Researcher: The target is a DUF4440 domain-containing protein from Alphaproteobacteria. The site covers its N-terminal tail, the following helix and a loop near the C-terminus.

The target sequence is: MSVDIRPAILEMEQRRCAAMLSNDTRMLEQLLDTRLRFHHATGAVDDKPAYLTKMAAGRIAYVSISWTEEVVTELGKDAAVLTGRMATNVRVDGTEKHLDNRVCEVWSAQSGTWQLVVFQSTPVIQA

The starting binder, a nanobody, is: EVQLVESGGGLVQPGRSLTLSCAASGFTIRYNVLGWYRQAPGKQRELVAAIGEAFTYYADSVKGRFTISRDNAKNSIYLQMNSLRPEDTALYYCAAVNLYTFKEYWGQGTQVTVSS

Backbone model:
């Protein structure tokens, strides 16, 4: 019998969202894998140093984040995929944006703690 | 010694409420995600509800009827079970997983029986 890891992934994602909202780059550094690929809705891709530099410089400022439709898929004991819908109010380089994206996240425990390896978002387009 | 000890189970009529408690000793719950699992005879163990520092989770079958909570000072979690149904009859286990070491801890279980 093993414990279901889905709640652990959801806890780590909520911690990541809290760190984004408070601009806590120390916490973000702990939550992001050195292999990070962060695919923005624009198609731009940041690695870990690039993403953290933008946060530290205030170029990305999150105002609110809400999650719905969460599904965690276990890939053994040390990897998981989190999918769902993420609505975000964010200021990027001074411009306010309202994002509504379906997201796919890959989490890994290979480093000895759960860290985000891939973030991918797809805008939800209202029909 | 690391232990999770459940209490609060019993026999109740449909539509009534019970509160389960789980007390942890030998470790602090704040670095763990804790949850309630249940296993009915002949069924697989299933996650019922879970709680971390930042979130709560509920299985669809119990959403709106069950409430999980934690008390870090008492090193305990609780499951308030309202509007109980015969389908909720099971052995209920408390479990924890450490977010940093991935160690798992399991209680011995407390029986909940919902019957007329």
């Amino acid at each position: 019998m093993s414990v279901d890891i889905r709640p652990a992934i959801l806890e780590m994602e909520q911690r990541r969202c809290a760190a984004m909202l408070s601009n806590d780059t120390r916490m973000l550094e702990q939550l992001l894998d050195t292999r990070l690929r962060f695919h923005h809705a624009t198609g731009a891709v940041d690695d870990k140093p690039a993403y953290l530099t933008k946060m530290a410089a205030g170029r990305i400022a999150y105002v609110s984040i809400s999650w719905t439709e969460e599904v965690v898929t276990e890939l053994g004991k040390d990897a998981a995929v989190l999918t769902g819908r993420m609505a975000t109010n964010v200021r990027v380089d001074g411009t306010e944006k309202h994002l509504d994206n379906r997201v796919c996240e890959v989490w890994s425990a290979q480093s000895g703690t759960w860290q985000l390896v891939v973030f991918q978002s797809t805008p939800v387009i209202q029909a | 010694e690391v232990q999770l000890v459940e209490s609060g189970g019993g026999l109740v009529q449909p539509g009534r409420s019970l509160t389960l408690s789980c007390a942890a000793s030998g470790f602090t719950i704040r670095y763990n995600v804790l949850g309630w699992y249940r296993q009915a005879p002949g069924k697989q163990r299933e996650l019922v509800a879970a709680i971390g520092e930042a979130f709560t989770y509920y299985a669809d079958s119990v959403k709106g009827r069950f409430t999980i909570s934690r008390d870090n000072a008492k090193n305990s979690i609780y499951l308030q079970m309202n509007s109980l149904r015969p389908e909720d009859t099971a052995l209920y286990y408390c479990a924890a997983v450490n977010l940093y070491t991935f160690k798992e801890y399991w209680g011995q279980g407390t029986q909940v029986t919902v019957s007329s």

Modeller: Every structure and binding effect here is computed rather than measured. Numbering runs sequentially along each chain, without an antibody scheme, and all mutations are in the binder.

Researcher: Would F102Y, in CDR3, be preferred over the starting design?

Modeller: No, the start is predicted to bind better. Phe102 rests against the target's Ala109, Gly112, Thr113 and Trp114, whereas the tyrosine variant cannot be placed reliably. That loop may not accommodate the added hydroxyl.

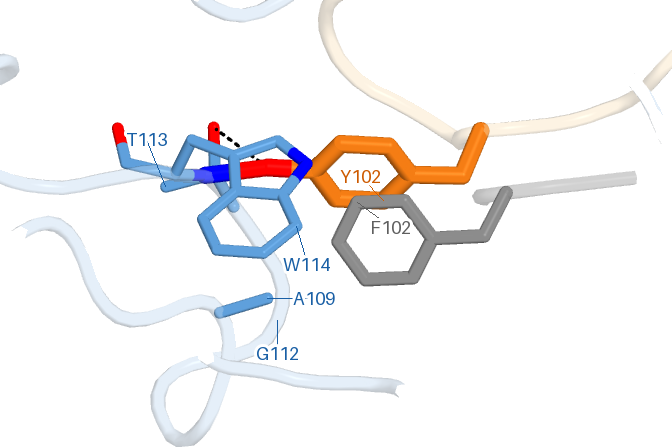
F102Y, with the old side chain gray, the new one orange, and target Ala109, Gly112, Thr113 and Trp114 blue. In every panel, a dashed line is a polar contact in that particular model; the text follows the consensus of the predictions, so the two can differ.

Researcher: Summarise the consequence of L99Y, also in CDR3.

Modeller: Predicted binding is essentially unaltered. Tyrosine keeps leucine's contacts with target Ala8 and Met12, reaches Glu11 and hydrogen-bonds to Arg15. Binder Phe102 loses touch with target Gly112, perhaps offsetting the gains. Leucine stays.

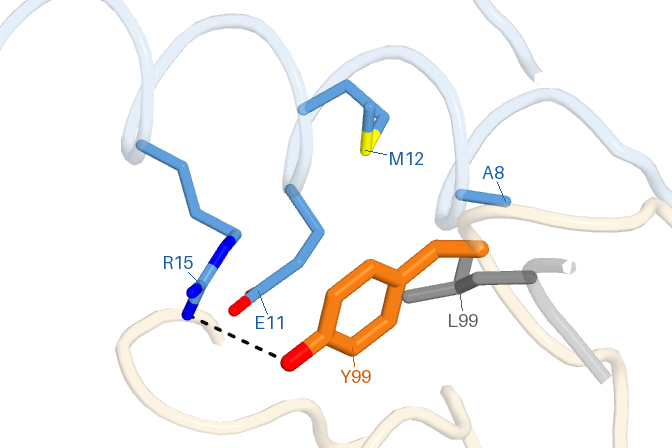
L99Y beside target Ala8, Glu11, Met12 and Arg15.

Researcher: True or false: L99H would boost affinity.

Modeller: False; predicted affinity falls sharply, with no dependable pose. Histidine may be too polar for target Ala8 and Met12, which leucine and tyrosine both cover.

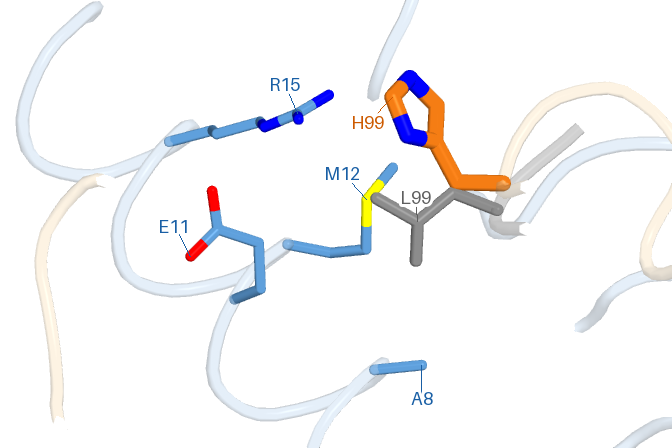
L99H beside target Ala8, Glu11, Met12 and Arg15.

Researcher: Does G52E, in CDR2, make a weaker binder?

Modeller: Yes, a much weaker one in the prediction, and its placement is uncertain. Gly52 just grazes target Glu11, so glutamate probably brings both crowding and charge repulsion.

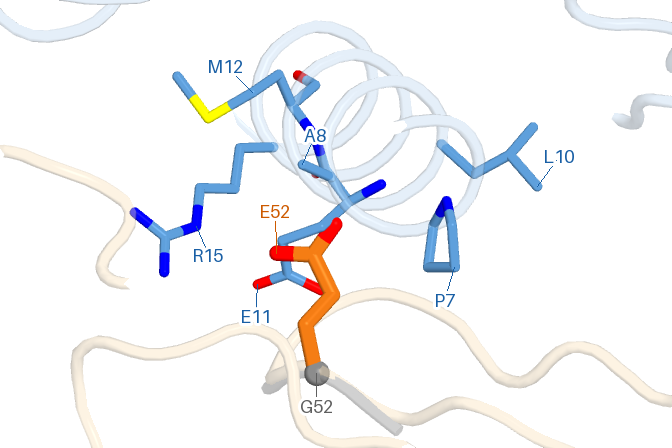
G52E laid onto the earlier design's pose, near target Pro7, Glu11 and Arg15.

Researcher: Does E104L, in CDR3, give the target a stronger partner?

Modeller: No, a far weaker one is predicted, with no trustworthy pose. Glu104 lies against target Ser2 and Val3 and hydrogen-bonds to the Val3 backbone. Leucine's side chain cannot make that bond, which may secure the tail.

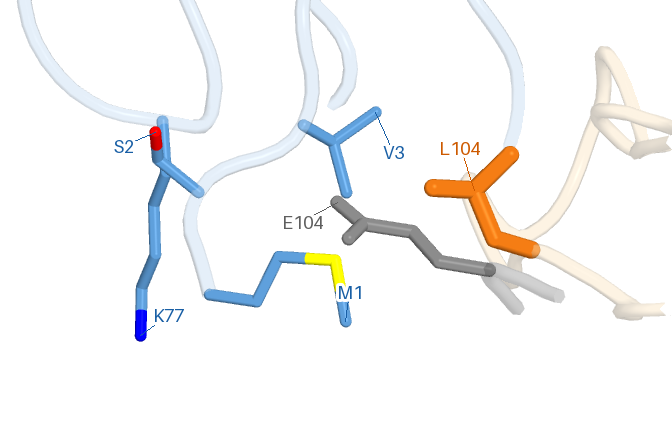
E104L with target Met1, Ser2, Val3 and Lys77.

Researcher: Is G52I predicted to be an improvement?

Modeller: No, a large setback, again without a reliable pose. Isoleucine is uncharged, suggesting that bulk alone causes trouble where glycine skims target Glu11.

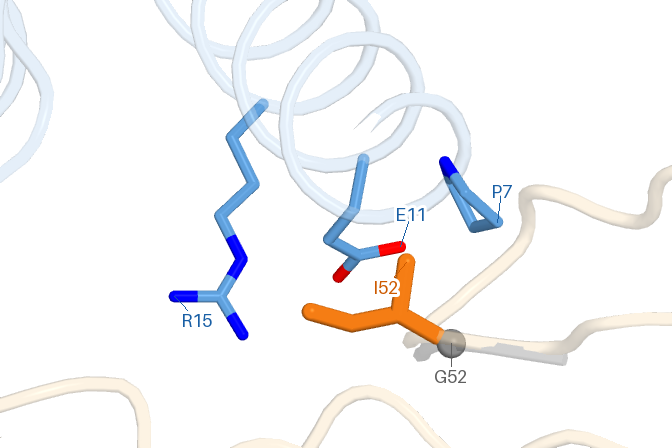
G52I laid onto the earlier design's pose, near target Pro7, Glu11 and Arg15.

Researcher: Would F55T, in CDR2, be preferred over the best design so far?

Modeller: Yes, it is predicted to bind far better and is carried forward. Phenylalanine covers target Pro7, Leu10 and Glu11. Threonine touches Gln14 and hydrogen-bonds to Glu11 through both side chain and backbone. Binder Tyr57 also gains contact with target Pro7 and a hydrogen bond to Arg6, possibly using the vacated space.

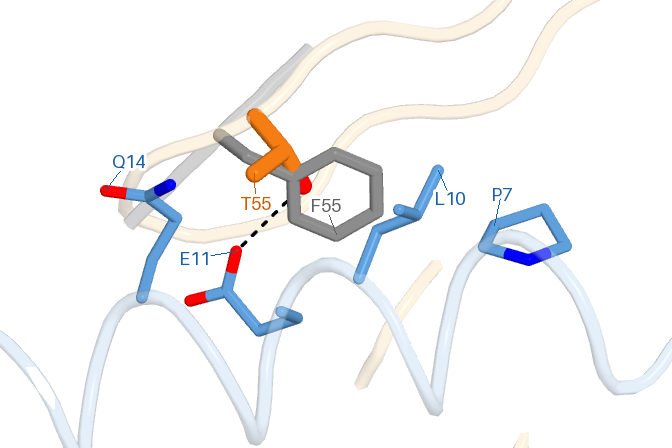
F55T with target Pro7, Leu10, Glu11 and Gln14.

Researcher: Summarise the effect of A54Q, next door.

Modeller: Computed binding is about the same, so alanine stays. Both residues touch target Gln14 and bond to Glu11 through their backbone; the amide adds no evident contact.

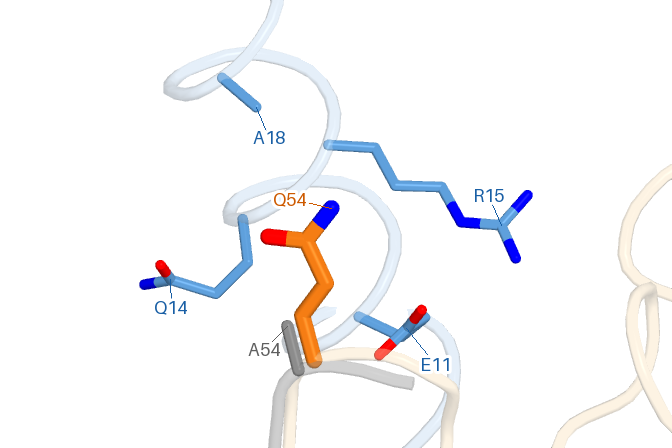
A54Q with target Glu11, Gln14, Arg15 and Ala18.

Researcher: True or false: Y57R, in CDR2, would raise affinity.

Modeller: False; predicted affinity goes down. Tyrosine's hydrogen bond to target Arg6 and contact with Pro7 disappear. Arginine reaches Leu10 but puts a positive charge near Arg6, which likely repels it.

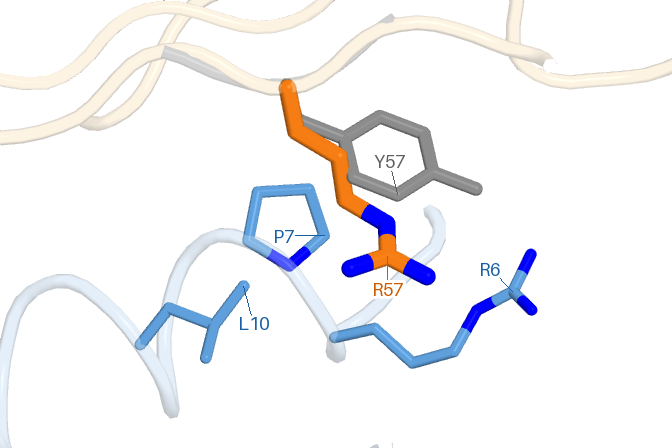
Y57R with target Arg6, Pro7 and Leu10.

Researcher: Does A54L weaken binding?

Modeller: No, predicted binding is much stronger, making this the best design so far. Leucine keeps alanine's contacts and extends to target Arg15, plausibly lying along its aliphatic stem. Binder Glu53 regains a salt bridge to that arginine, despite nearing target Glu11, and binder Tyr57 reaches target Leu10.

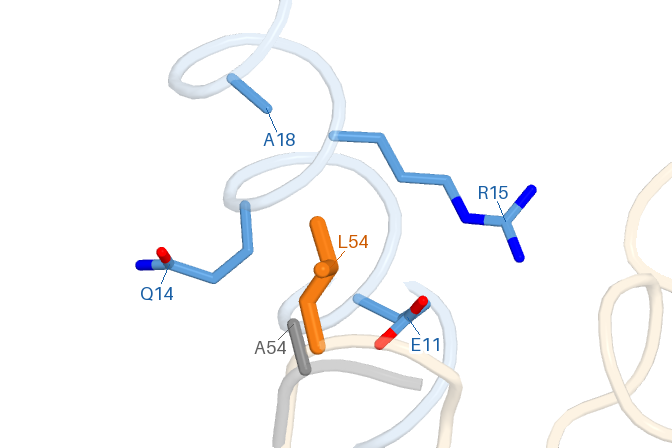
A54L with target Glu11, Gln14, Arg15 and Ala18.

Researcher: Does Y100V, in CDR3, make a stronger partner?

Modeller: No, a roughly equivalent one is predicted, so tyrosine stays. Valine gives up the hydrogen bond to target Arg15 and only brushes Gly112 and Thr113, suggesting that bond contributes little.

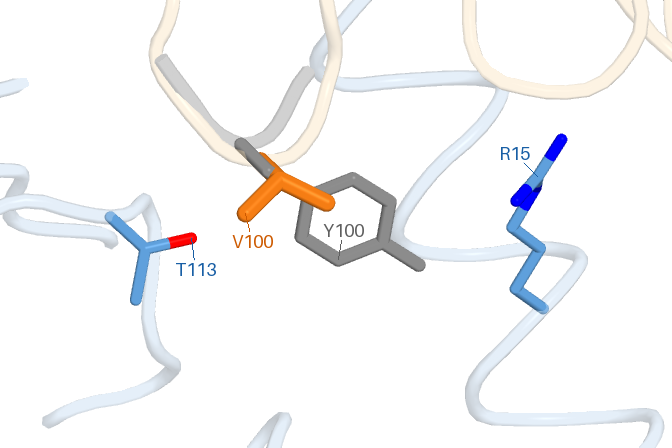
Y100V with target Arg15 and Thr113.

Researcher: Is Y57M expected to improve on the best design so far?

Modeller: No, they come out roughly equal, and tyrosine remains. Methionine loses the hydrogen bond to target Arg6 and the Leu10 contact, but its packing against Arg6 and Pro7 may compensate.

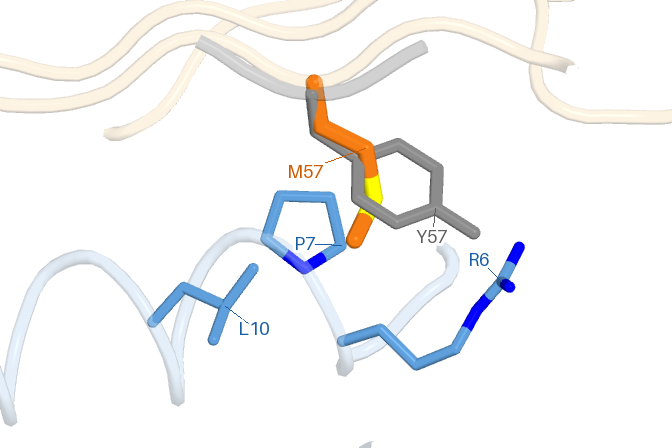
Y57M with target Arg6, Pro7 and Leu10.

Researcher: Would G52Y be preferred for engaging the target?

Modeller: No, glycine is predicted to bind far better. Tyrosine meets target Pro7, Ala8, Glu11 and Met12, but binder Val33, Tyr37 and Leu47 lose their packing against target Glu11, Asp4 and Pro7, respectively. The ring seems to wedge the surfaces apart.

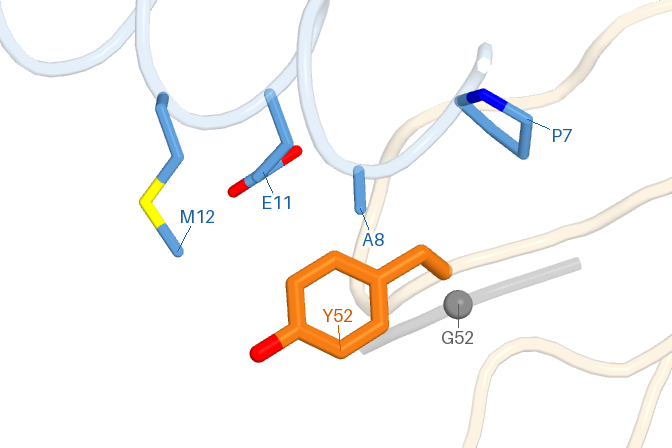
G52Y, with the old binder laid onto the new pose, near target Pro7, Ala8, Glu11 and Met12.

Researcher: Summarise what Y57D does.

Modeller: Modelled binding hardly changes, and the mutation is not kept. Aspartate trades tyrosine's hydrogen bond and its contacts with target Pro7 and Leu10 for a salt bridge to Arg6, apparently an even exchange.

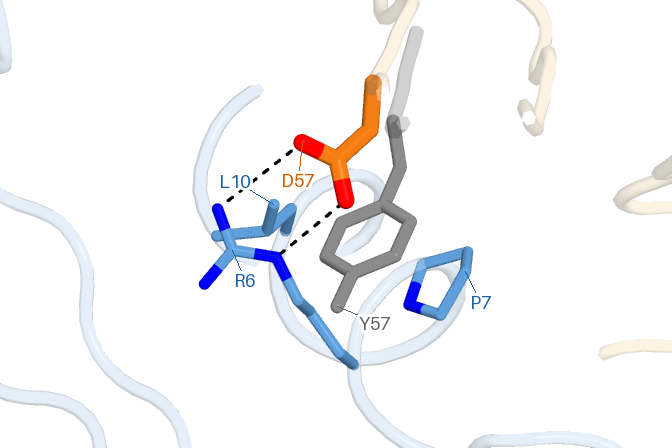
Y57D with target Arg6, Pro7 and Leu10.

Researcher: True or false: V33W, in CDR1, would boost affinity.

Modeller: False; predicted affinity drops steeply. Valine fits against target Pro7 and Glu11, while tryptophan touches Val3 and Pro7. Its bulk probably shifts the binder: Tyr37 and Ala50 lose packing against target Asp4 and Pro7, and Tyr57 loses its bond to target Arg6.

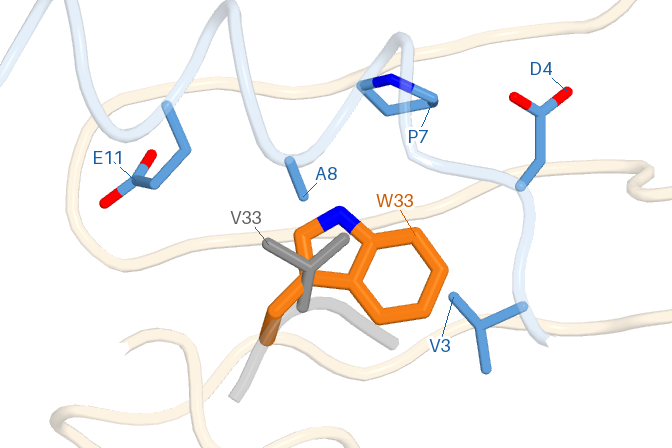
V33W with target Val3, Asp4, Pro7, Ala8 and Glu11.

Researcher: Does V97L, in CDR3, make the binder weaker?

Modeller: Not weaker, just about equivalent in the prediction, so valine stays. Either side chain offers target Val3 a hydrophobic contact, and binder Trp106 loses touch with target Ser2 at no apparent cost.

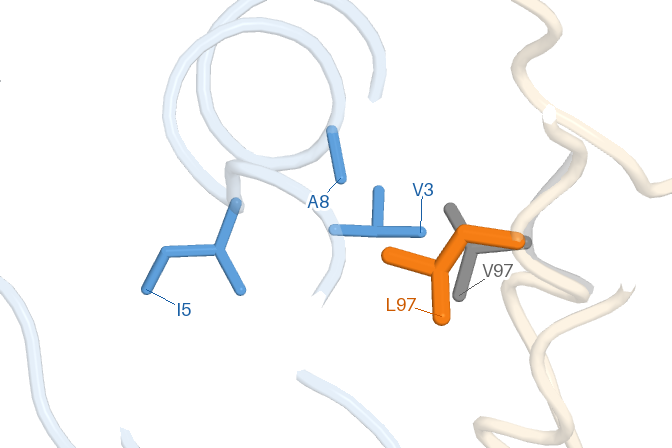
V97L with target Val3, Ile5 and Ala8.

Researcher: Does F102L give the target a stronger partner?

Modeller: Yes, a stronger one is predicted, and this step is kept. Leucine retains target Gly112 and Thr113 but gives up Ala109 and Trp114. A smaller nonpolar group may suit the loop, though the contacts alone do not explain the gain.

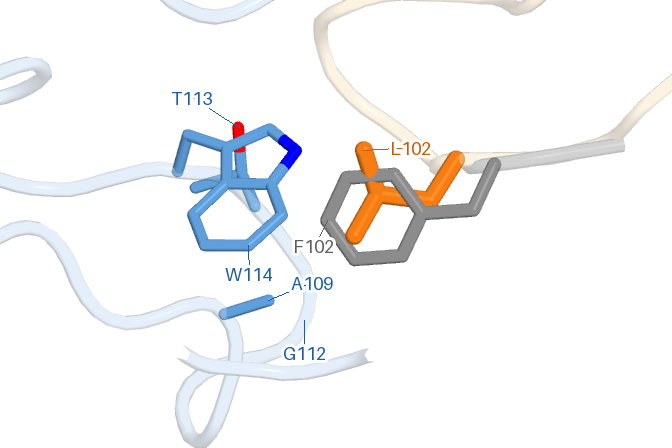
F102L with target Ala109, Gly112, Thr113 and Trp114.

Researcher: Which design ranks best overall?

Modeller: The one combining F55T, A54L and F102L. It is predicted to bind far better than the start, with a confidently modelled interface.

Its sequence is: EVQLVESGGGLVQPGRSLTLSCAASGFTIRYNVLGWYRQAPGKQRELVAAIGELTTYYADSVKGRFTISRDNAKNSIYLQMNSLRPEDTALYYCAAVNLYTLKEYWGQGTQVTVSS

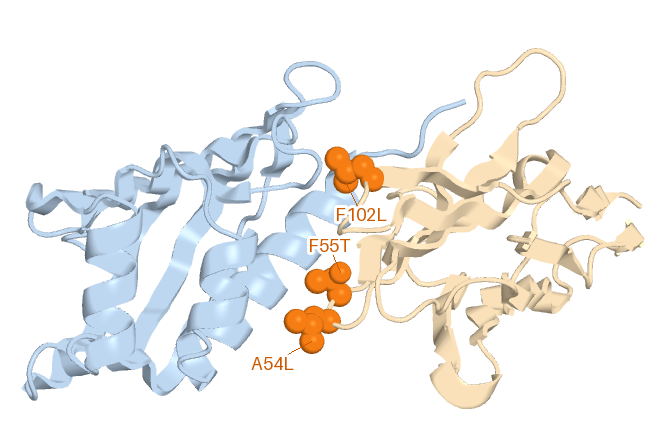
The final complex, target pale blue and binder pale orange, with the side chains changed by A54L, F55T and F102L as orange spheres.

Researcher: What does this target want from a binder?

Modeller: Along the helix, the predictions favor leucine at binder position 54, against target Gln14 and Arg15, and a small hydrogen-bonding threonine at 55, facing target Glu11. Position 57 can meet target Arg6 with tyrosine, methionine or aspartate. Glycine at 52 and compact valine at 33 appear to let the surfaces close.

At the tail, they favor binder Glu104 bonding to the target backbone, with framework Tyr37, Arg45, Leu47 and Trp106 alongside and valine or leucine at 97. Leucine or tyrosine at 99 covers target Ala8 and Met12, and leucine at 102 suits the target's loop. Position 100 seems less demanding.

They disfavor bulk at 33 or 52, positive charge at 57, histidine at 99, tyrosine at 102 and leucine at 104. Extra contacts alone are a poor guide, especially when a larger side chain displaces its neighbours.